The target is alkaline shock protein 23 from Bacillota.

Target sequence: MSNNLENNDEIVDDYGQIKISDEVVGIIASLAATEIKGVAGMSGGITGGISEMLGRKNFSKGVKVEVKEKEVSISLYIIVEYGAKIPEVAWEVQESVKNTVETMTGLNVVEVNINIQGVNIEKEHKEE

Starting binder sequence: SHFIAGFQMEAIFKKLRQGDKTIAKAFAAVLYVMLREEYGWSEKQLDEFEKELEKALKNGNYVEFLEDFLKRQ

Folding the sequences together gives this model.
């Protein structure tokens, strides 16, 4: 409800019922996660700018989204920075992902699962 | 998927005006998808959108950029 497009807002038509798919929720979640200090990237290589994230149509490599009756469960598969304090990073990712998704979509995020798939060895010093 | 609700535009822009950069980037990514999927923008046009957005994020004027962009759509 608080459907931003139905409360007499001036932009209802342009953004009427733009379909918020699980893919879109996954995109939002991935961006929120990668903004957290200590996260090197998503598992499966989602890093960098928006176009690289979106140039691939397949976000399932680092994100799983399940939606049931306006409740959303999100699983993230992330790579952390070497030396990151993983519990702190995971907490920040959970908070940011939940807040960002709920704010933008109005959906209820009931669960954000953080799966650490790896550590960025060499701390961005490249793999040789 | 058809479980979809509409975007909470009022809430999004409230957060943008509060300086929430995560919301800004996430909303921009959604716009990117919409431009590609609904409006059929080319990769060149999308690359230009991303570059301008990154400049706006760095300069701190992304709210104005997004508002102007939406008005032109």
């Amino acid at each position: 409800m608080s459907n931003n497009l139905e409360n007499n807002d001036e932009i209802v038509d342009d953004y009427g019922q733009i379909k918020i798919s699980d893919e879109v929720v996954g995109i939002i979640a991935s961006l929120a996660a990668t903004e957290i200090k200590g996260v090197a990237g998503m598992s499966g290589g989602i890093t960098g700018g928006i176009s690289e994230m979106l140039g691939r149509k397949n976000f399932s490599k680092g994100v799983k989204v399940e939606v049931k009756e306006k409740e959303v469960s999100i699983s993230l598969y992330i790579i952390v920075e070497y030396g990151a304090k993983i519990p702190e990073v995971a907490w920040e990712v959970q908070e940011s992902v939940k807040n960002t998704v709920e704010t933008m979509t109005g959906l209820n995020v009931v669960e954000v699962n953080i799966n650490i798939q790896g550590v960025n060895i060499e701390k961005e010093h490249k793999e040789e | 998927s058809h479980f979809i609700a509409g975007f909470q535009m009022e809430a999004i822009f409230k957060k943008l005006r509060q300086g929430d950069k995560t919301i800004a980037k996430a909303f921009a990514a959604v716009l990117y998808v919409m431009l590609r999927e609904e409006y059929g923008w080319s990769e060149k046009q999308l690359d230009e959108f991303e570059k301008e957005l990154e400049k706006a994020l760095k300069n701190g004027n992304y709210v104005e950029f997004l508002e102007d962009f939406l008005k032109r759509q």

All structures and binding effects described here are computed predictions, not measurements.

The first round mutates binder alanine 26 to tryptophan. The alanine, in helix 2, rests against target Ile28 and Met104. With this mutation, the binder is predicted to grip the target far worse. No reliable bound arrangement emerges, probably because so tight a site cannot house an indole ring. The starting design remains the current lead.

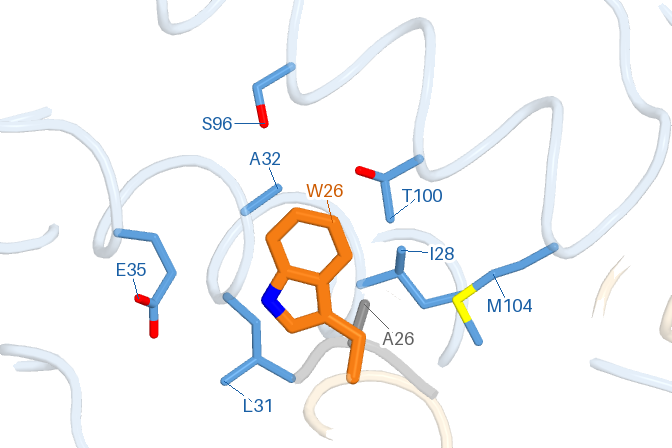
Alanine 26 to tryptophan near target Ile28, Leu31 and Met104, with the old side chain gray, the new one orange and target residues blue. Dashes in these pictures mark polar contacts in a single prediction; the text counts only contacts that most of the models share.

Round two changes tyrosine 32 to tryptophan, where helix 2 meets target Leu54. The variant's predicted affinity is maintained. Tryptophan meets the same leucine, suggesting that either aromatic ring can cover it, and tyrosine stays.

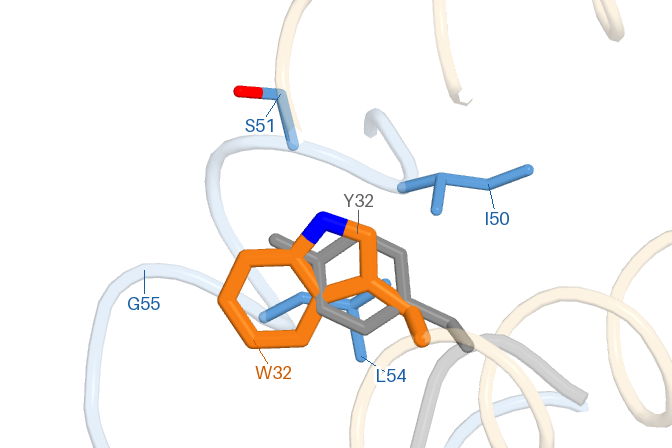
Tyrosine 32 to tryptophan beside target Ile50, Ser51 and Leu54.

Round three takes methionine 9 to tryptophan, replacing a helix 1 residue that touches target Tyr15. We would expect binding on par with the current lead's. The pose shifts and tryptophan lies against target Ile18 instead. Gains and losses across the interface appear to cancel, and the mutation is set aside.

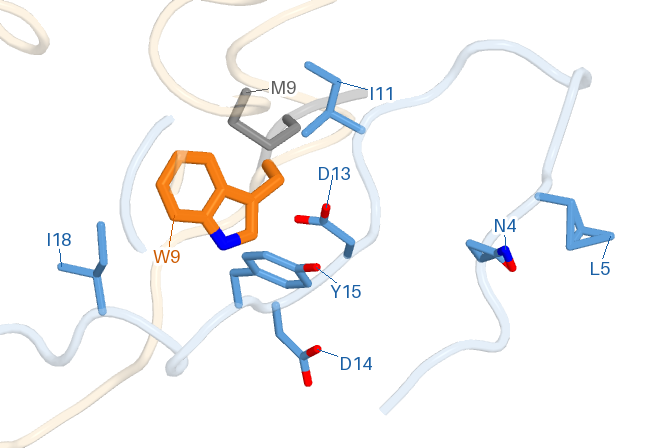
Methionine 9 to tryptophan, with target Tyr15 and Ile18.

Round four mutates serine 1 to glutamine at the binder's tip, which grazes target Ser21 and Asp22. The modelled grip is about the same. Glutamine finds no lasting partner, as might be expected at a chain end, and serine is retained.

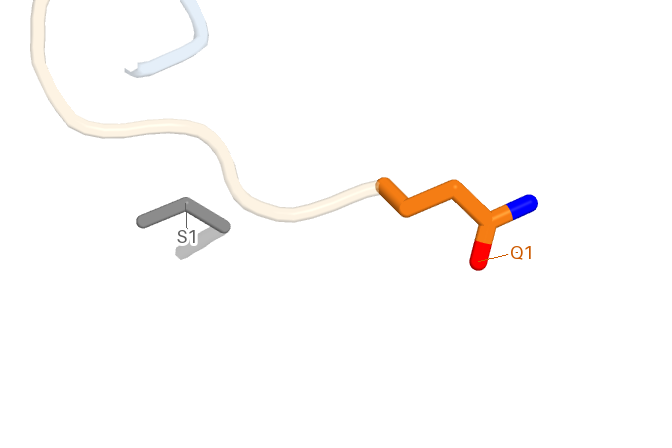
Serine 1 to glutamine, with the old binder laid onto the new pose and no target residue near enough to draw.

Round five changes arginine 36 to histidine. From helix 2, the arginine hydrogen-bonds to the backbone of target Leu54. Predicted affinity increases, and this variant becomes the current lead. Histidine makes no steady contact, but the binder resettles, bringing its Val33 onto target Ile27 and, less favorably, its Glu37 near the similarly charged target Glu23. Releasing the arginine's tether may allow better hydrophobic seating.

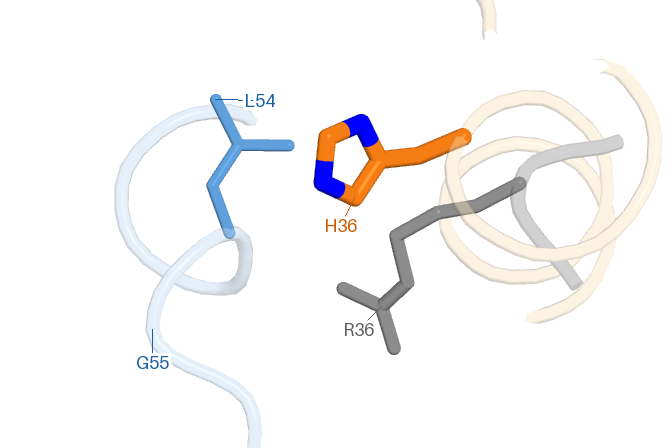
Arginine 36 to histidine near target Leu54 and Gly55.

Round six takes glycine 6 to valine in the binder's opening loop, where it brushes target Ile18, Ile20 and Thr105. Binding is expected to match the current lead's. In a shifted pose, valine touches target Gln17, and binder Ile4 forms a backbone hydrogen bond with target Ile20. The loop seems to rearrange without net benefit, so glycine stays.

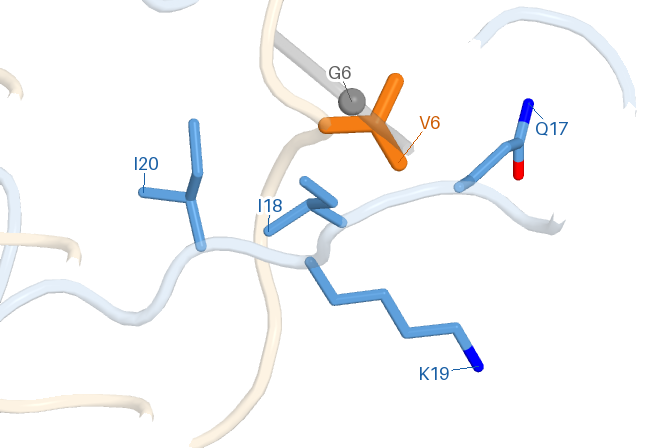
Glycine 6 to valine beside target Gln17 through Ile20, with the old binder laid onto the new pose.

Round seven mutates leucine 53 to phenylalanine at a helix 3 position without steady target contact. With phenylalanine, the binder is predicted to grip better, and the mutation is carried forward. The ring shows no steady contact in this model either, although binder Glu50 gains packing against target Ile50 and some contacts elsewhere lapse. The larger side chain may brace helix 3, but the contacts do not settle the cause.

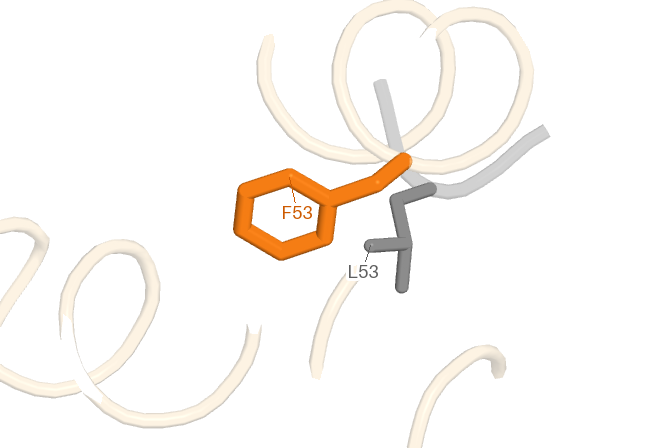
Leucine 53 to phenylalanine, with no target residue close enough to show.

Round eight changes phenylalanine 7 to leucine, removing a loop ring that lies against target Val24 and Met104. Computed affinity increases, and leucine joins the current lead. It only skims target Ile20, Val24, Ile28, Met104 and Thr105, while the pose shifts and binder Phe3 reaches target Glu23. A smaller hydrophobic side chain may fit this patch more easily, though its own weaker contacts do not explain the gain.

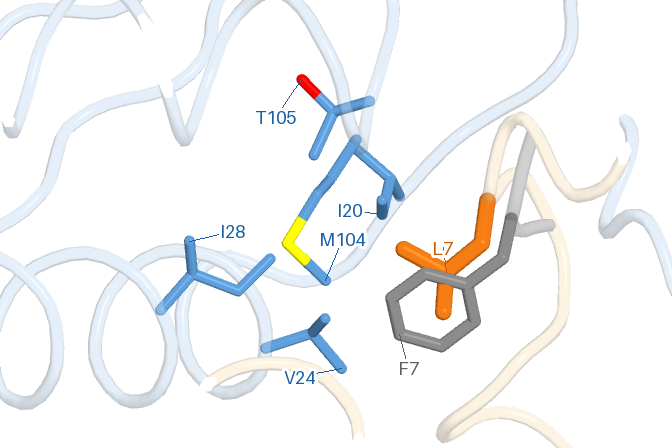
Phenylalanine 7 to leucine near target Ile20, Val24 and Met104, with the old binder laid onto the new pose.

Round nine takes glutamine 8 to asparagine. This loop glutamine lies along target Met104, Thr105 and Gly106 and shares a backbone hydrogen bond with that methionine. We would expect binding comparable to the current lead's. Asparagine loses the packing but keeps the bond, suggesting that the main chain matters more here. Glutamine is retained.

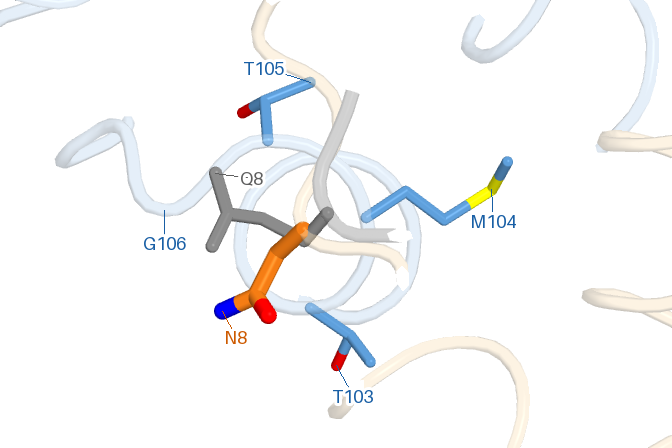
Glutamine 8 to asparagine alongside target Thr103 through Gly106.

Round ten mutates threonine 22 to serine, where helix 2 sits against target Ala32. With serine, the predicted grip is far worse, and threonine stays. Serine merely grazes target Glu35, and as the pose shifts, binder Lys25 leaves target Leu31 and binder Ala26 leaves target Ile28. Both residues carry a hydroxyl, so threonine's methyl group probably helps seat the helix.

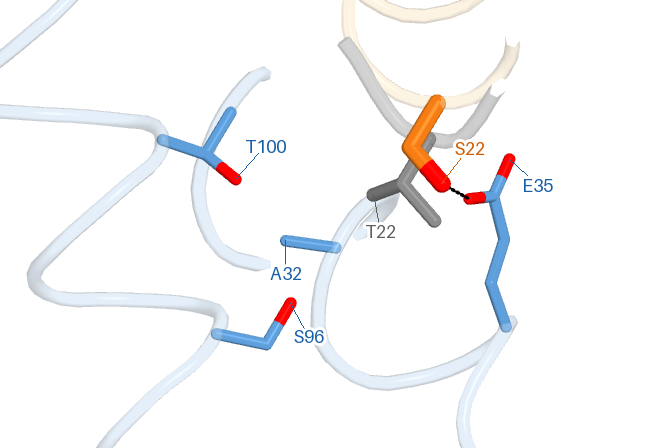
Threonine 22 to serine among target Ala32, Glu35, Ser96 and Thr100.

Round eleven changes asparagine 61 to threonine at a helix 4 site with no stable target partner. Modelled affinity is maintained. Threonine also stays clear of the target, which likely explains the indifference, and it is not adopted.

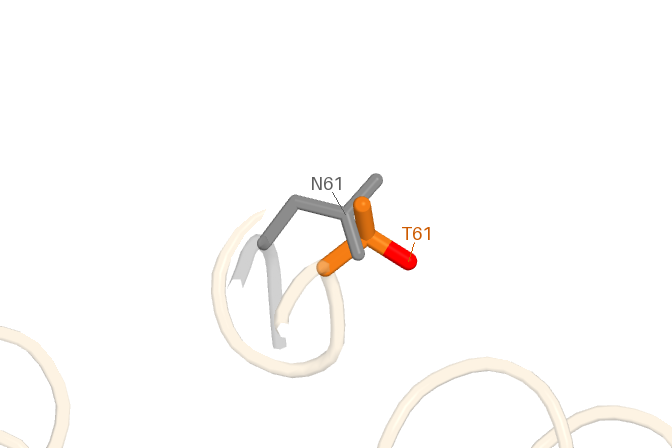
Asparagine 61 to threonine, with no target residue within drawing range.

Round twelve takes valine 33 to alanine, trimming a helix 2 side chain that meets target Ile27. Expected binding is level with the current lead's. Alanine hardly reaches the isoleucine, but binder Val30 and Tyr32 pick up target Val24 and Leu54, respectively, perhaps compensating. Valine remains.

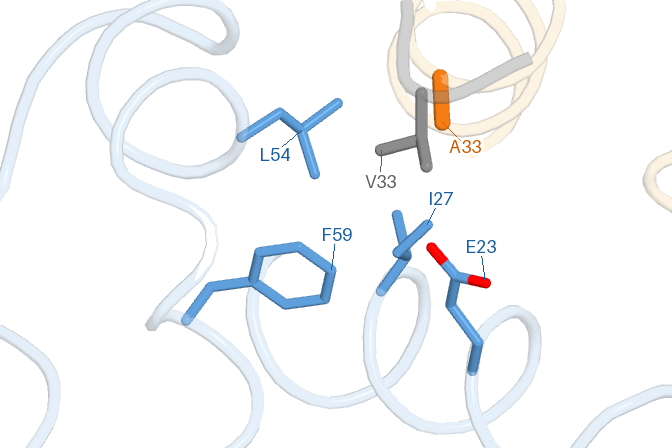
Valine 33 to alanine near target Ile27, Leu54 and Phe59.

Round thirteen mutates isoleucine 4 to leucine at a loop position that has no steady target contact in the current lead. The binder is predicted to grip about as well as before. Leucine is equally unengaged, so the altered branching probably matters little, and isoleucine stays.

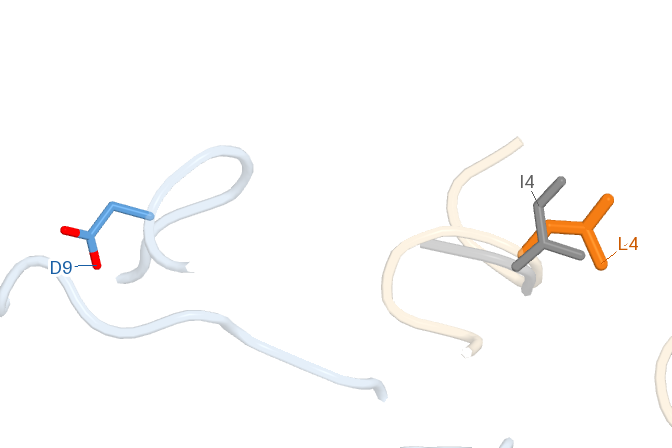
Isoleucine 4 to leucine, with target Asp9.

Round fourteen changes alanine 28 to leucine where helix 2 lightly touches target Ile50. Predicted affinity decreases sharply, and the mutation is discarded. Leucine does pack against that isoleucine, but the pose moves and binder Ala26 loses target Leu31. The added bulk plausibly levers the helix out of its preferred position.

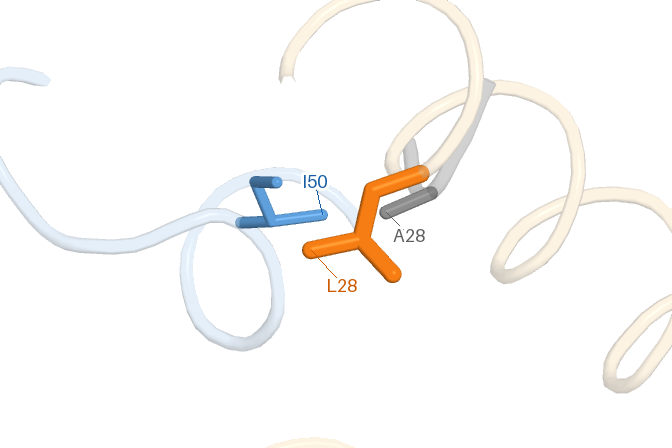
Alanine 28 to leucine beside target Ile50.

Round fifteen takes glutamine 8 to isoleucine, revisiting the loop residue that lies along target Met104 through Gly106. We would expect binding on par with the current lead's. Isoleucine touches target Thr105 and preserves the backbone bond to target Met104. As with asparagine, that bond appears to suffice, and the lead is unchanged.

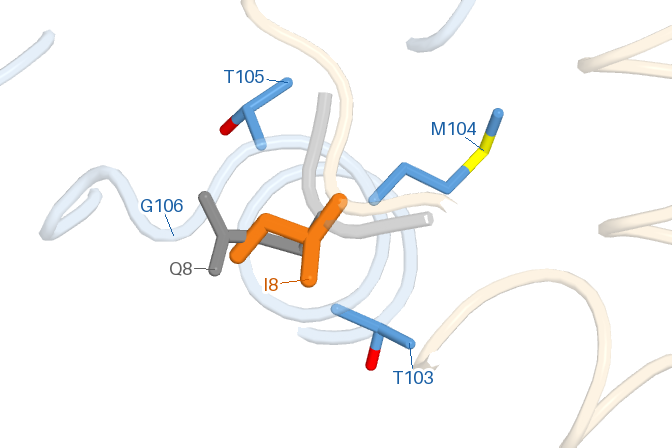
Glutamine 8 to isoleucine near target Met104, Thr105 and Gly106.

Round sixteen mutates alanine 5 to lysine at a loop site that skims target Glu10, Lys19 and Ile20. With lysine, the computed grip is about the same. It lies against target Glu10 without forming a salt bridge, so the opposite charges may contribute little. Alanine is kept.

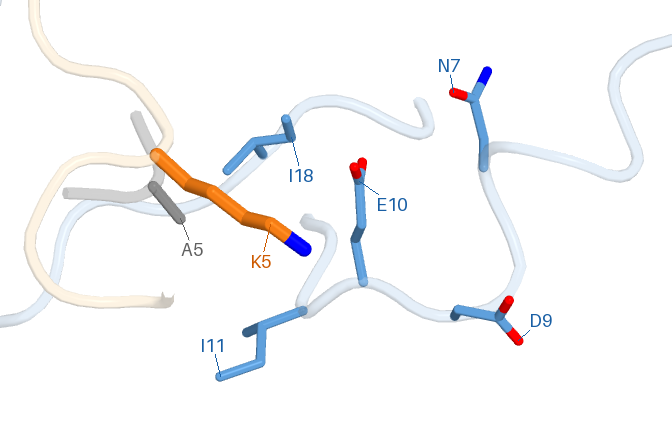
Alanine 5 to lysine among target Asp9, Glu10, Ile11 and Ile18.

Round seventeen changes methionine 9 to phenylalanine in helix 1, where the methionine now lacks a steady target partner. Predicted affinity holds level. Phenylalanine finds no partner either and is not retained. Together with the tryptophan variant, this suggests that an aromatic ring adds little here.

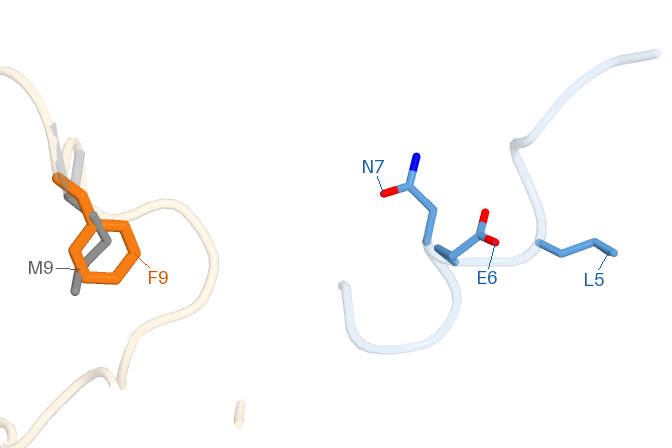
Methionine 9 to phenylalanine, with target Leu5, Glu6 and Asn7.

Round eighteen takes valine 30 to leucine, lengthening a helix 2 residue that rests on target Ile27. Binding is expected to equal the current lead's. Leucine spans target Val24, Ile27 and Ile28, yet the wider contact brings no predicted advantage, perhaps because valine already covers enough of this hydrophobic patch. Valine stays.

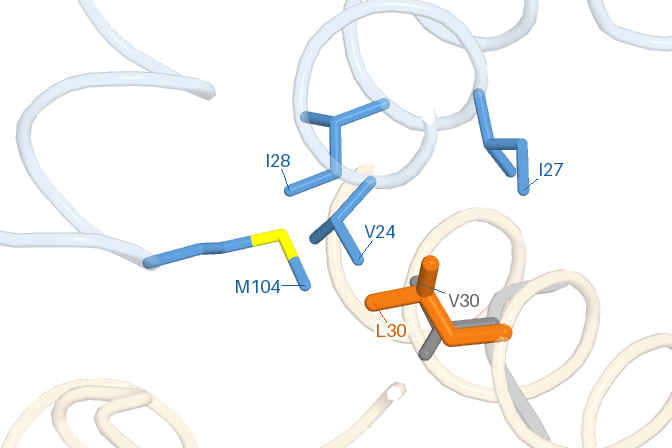
Valine 30 to leucine near target Val24, Ile27, Ile28 and Met104.

Round nineteen mutates glutamate 50 to aspartate. From helix 3, the glutamate touches target Gly49 and Ile50, and hydrogen-bonds to the backbone of target Ile50 and Ser51 and to that serine's hydroxyl. With aspartate, the binder is predicted to grip about the same. The shorter acid touches target Ser51 but loses the hydrogen bonds, which may offer little over bonds to water. Glutamate is retained.

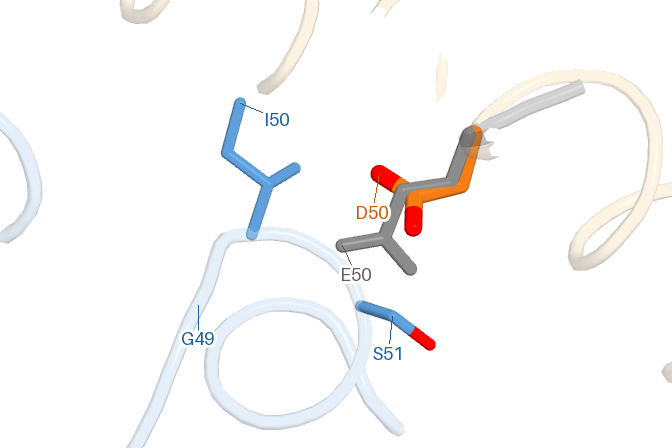
Glutamate 50 to aspartate beside target Gly49, Ile50 and Ser51.

The best design overall combines arginine 36 to histidine, leucine 53 to phenylalanine and phenylalanine 7 to leucine. It is predicted to bind far better than the start, and in its confidently modelled interface, binder Phe53 does reach target Ile50.

Final binder sequence: SHFIAGLQMEAIFKKLRQGDKTIAKAFAAVLYVMLHEEYGWSEKQLDEFEKEFEKALKNGNYVEFLEDFLKRQ

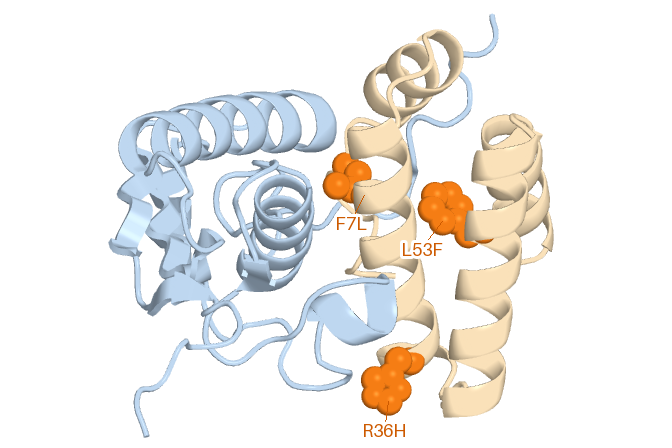
The final complex, with the target pale blue, the binder pale orange and side chains that differ from the start as orange spheres.

The predictions favor a binder whose helix 2 lies closely along target Ile27, Ile28, Leu31 and Ala32. That fit appears to need threonine at binder position 22 and small residues at 26 and 28, whereas position 30 accepts valine or leucine and position 33 valine or alanine. Binder Ile12, Ile23, Ala26 and Phe27 gather around target Met104, and binder Lys25 forms a salt bridge with target Glu35, although of these only Ala26 is tested. Binder position 8 adds a backbone hydrogen bond that survives both substitutions, while binder Tyr32, Glu50 and Phe53 cover target Ile50.

The predictions also prefer leucine to phenylalanine at binder position 7, histidine to arginine at 36, and phenylalanine to leucine at 53, possibly through how the whole binder settles. They argue most strongly against adding bulk at 26 or 28 and against removing the methyl group at 22.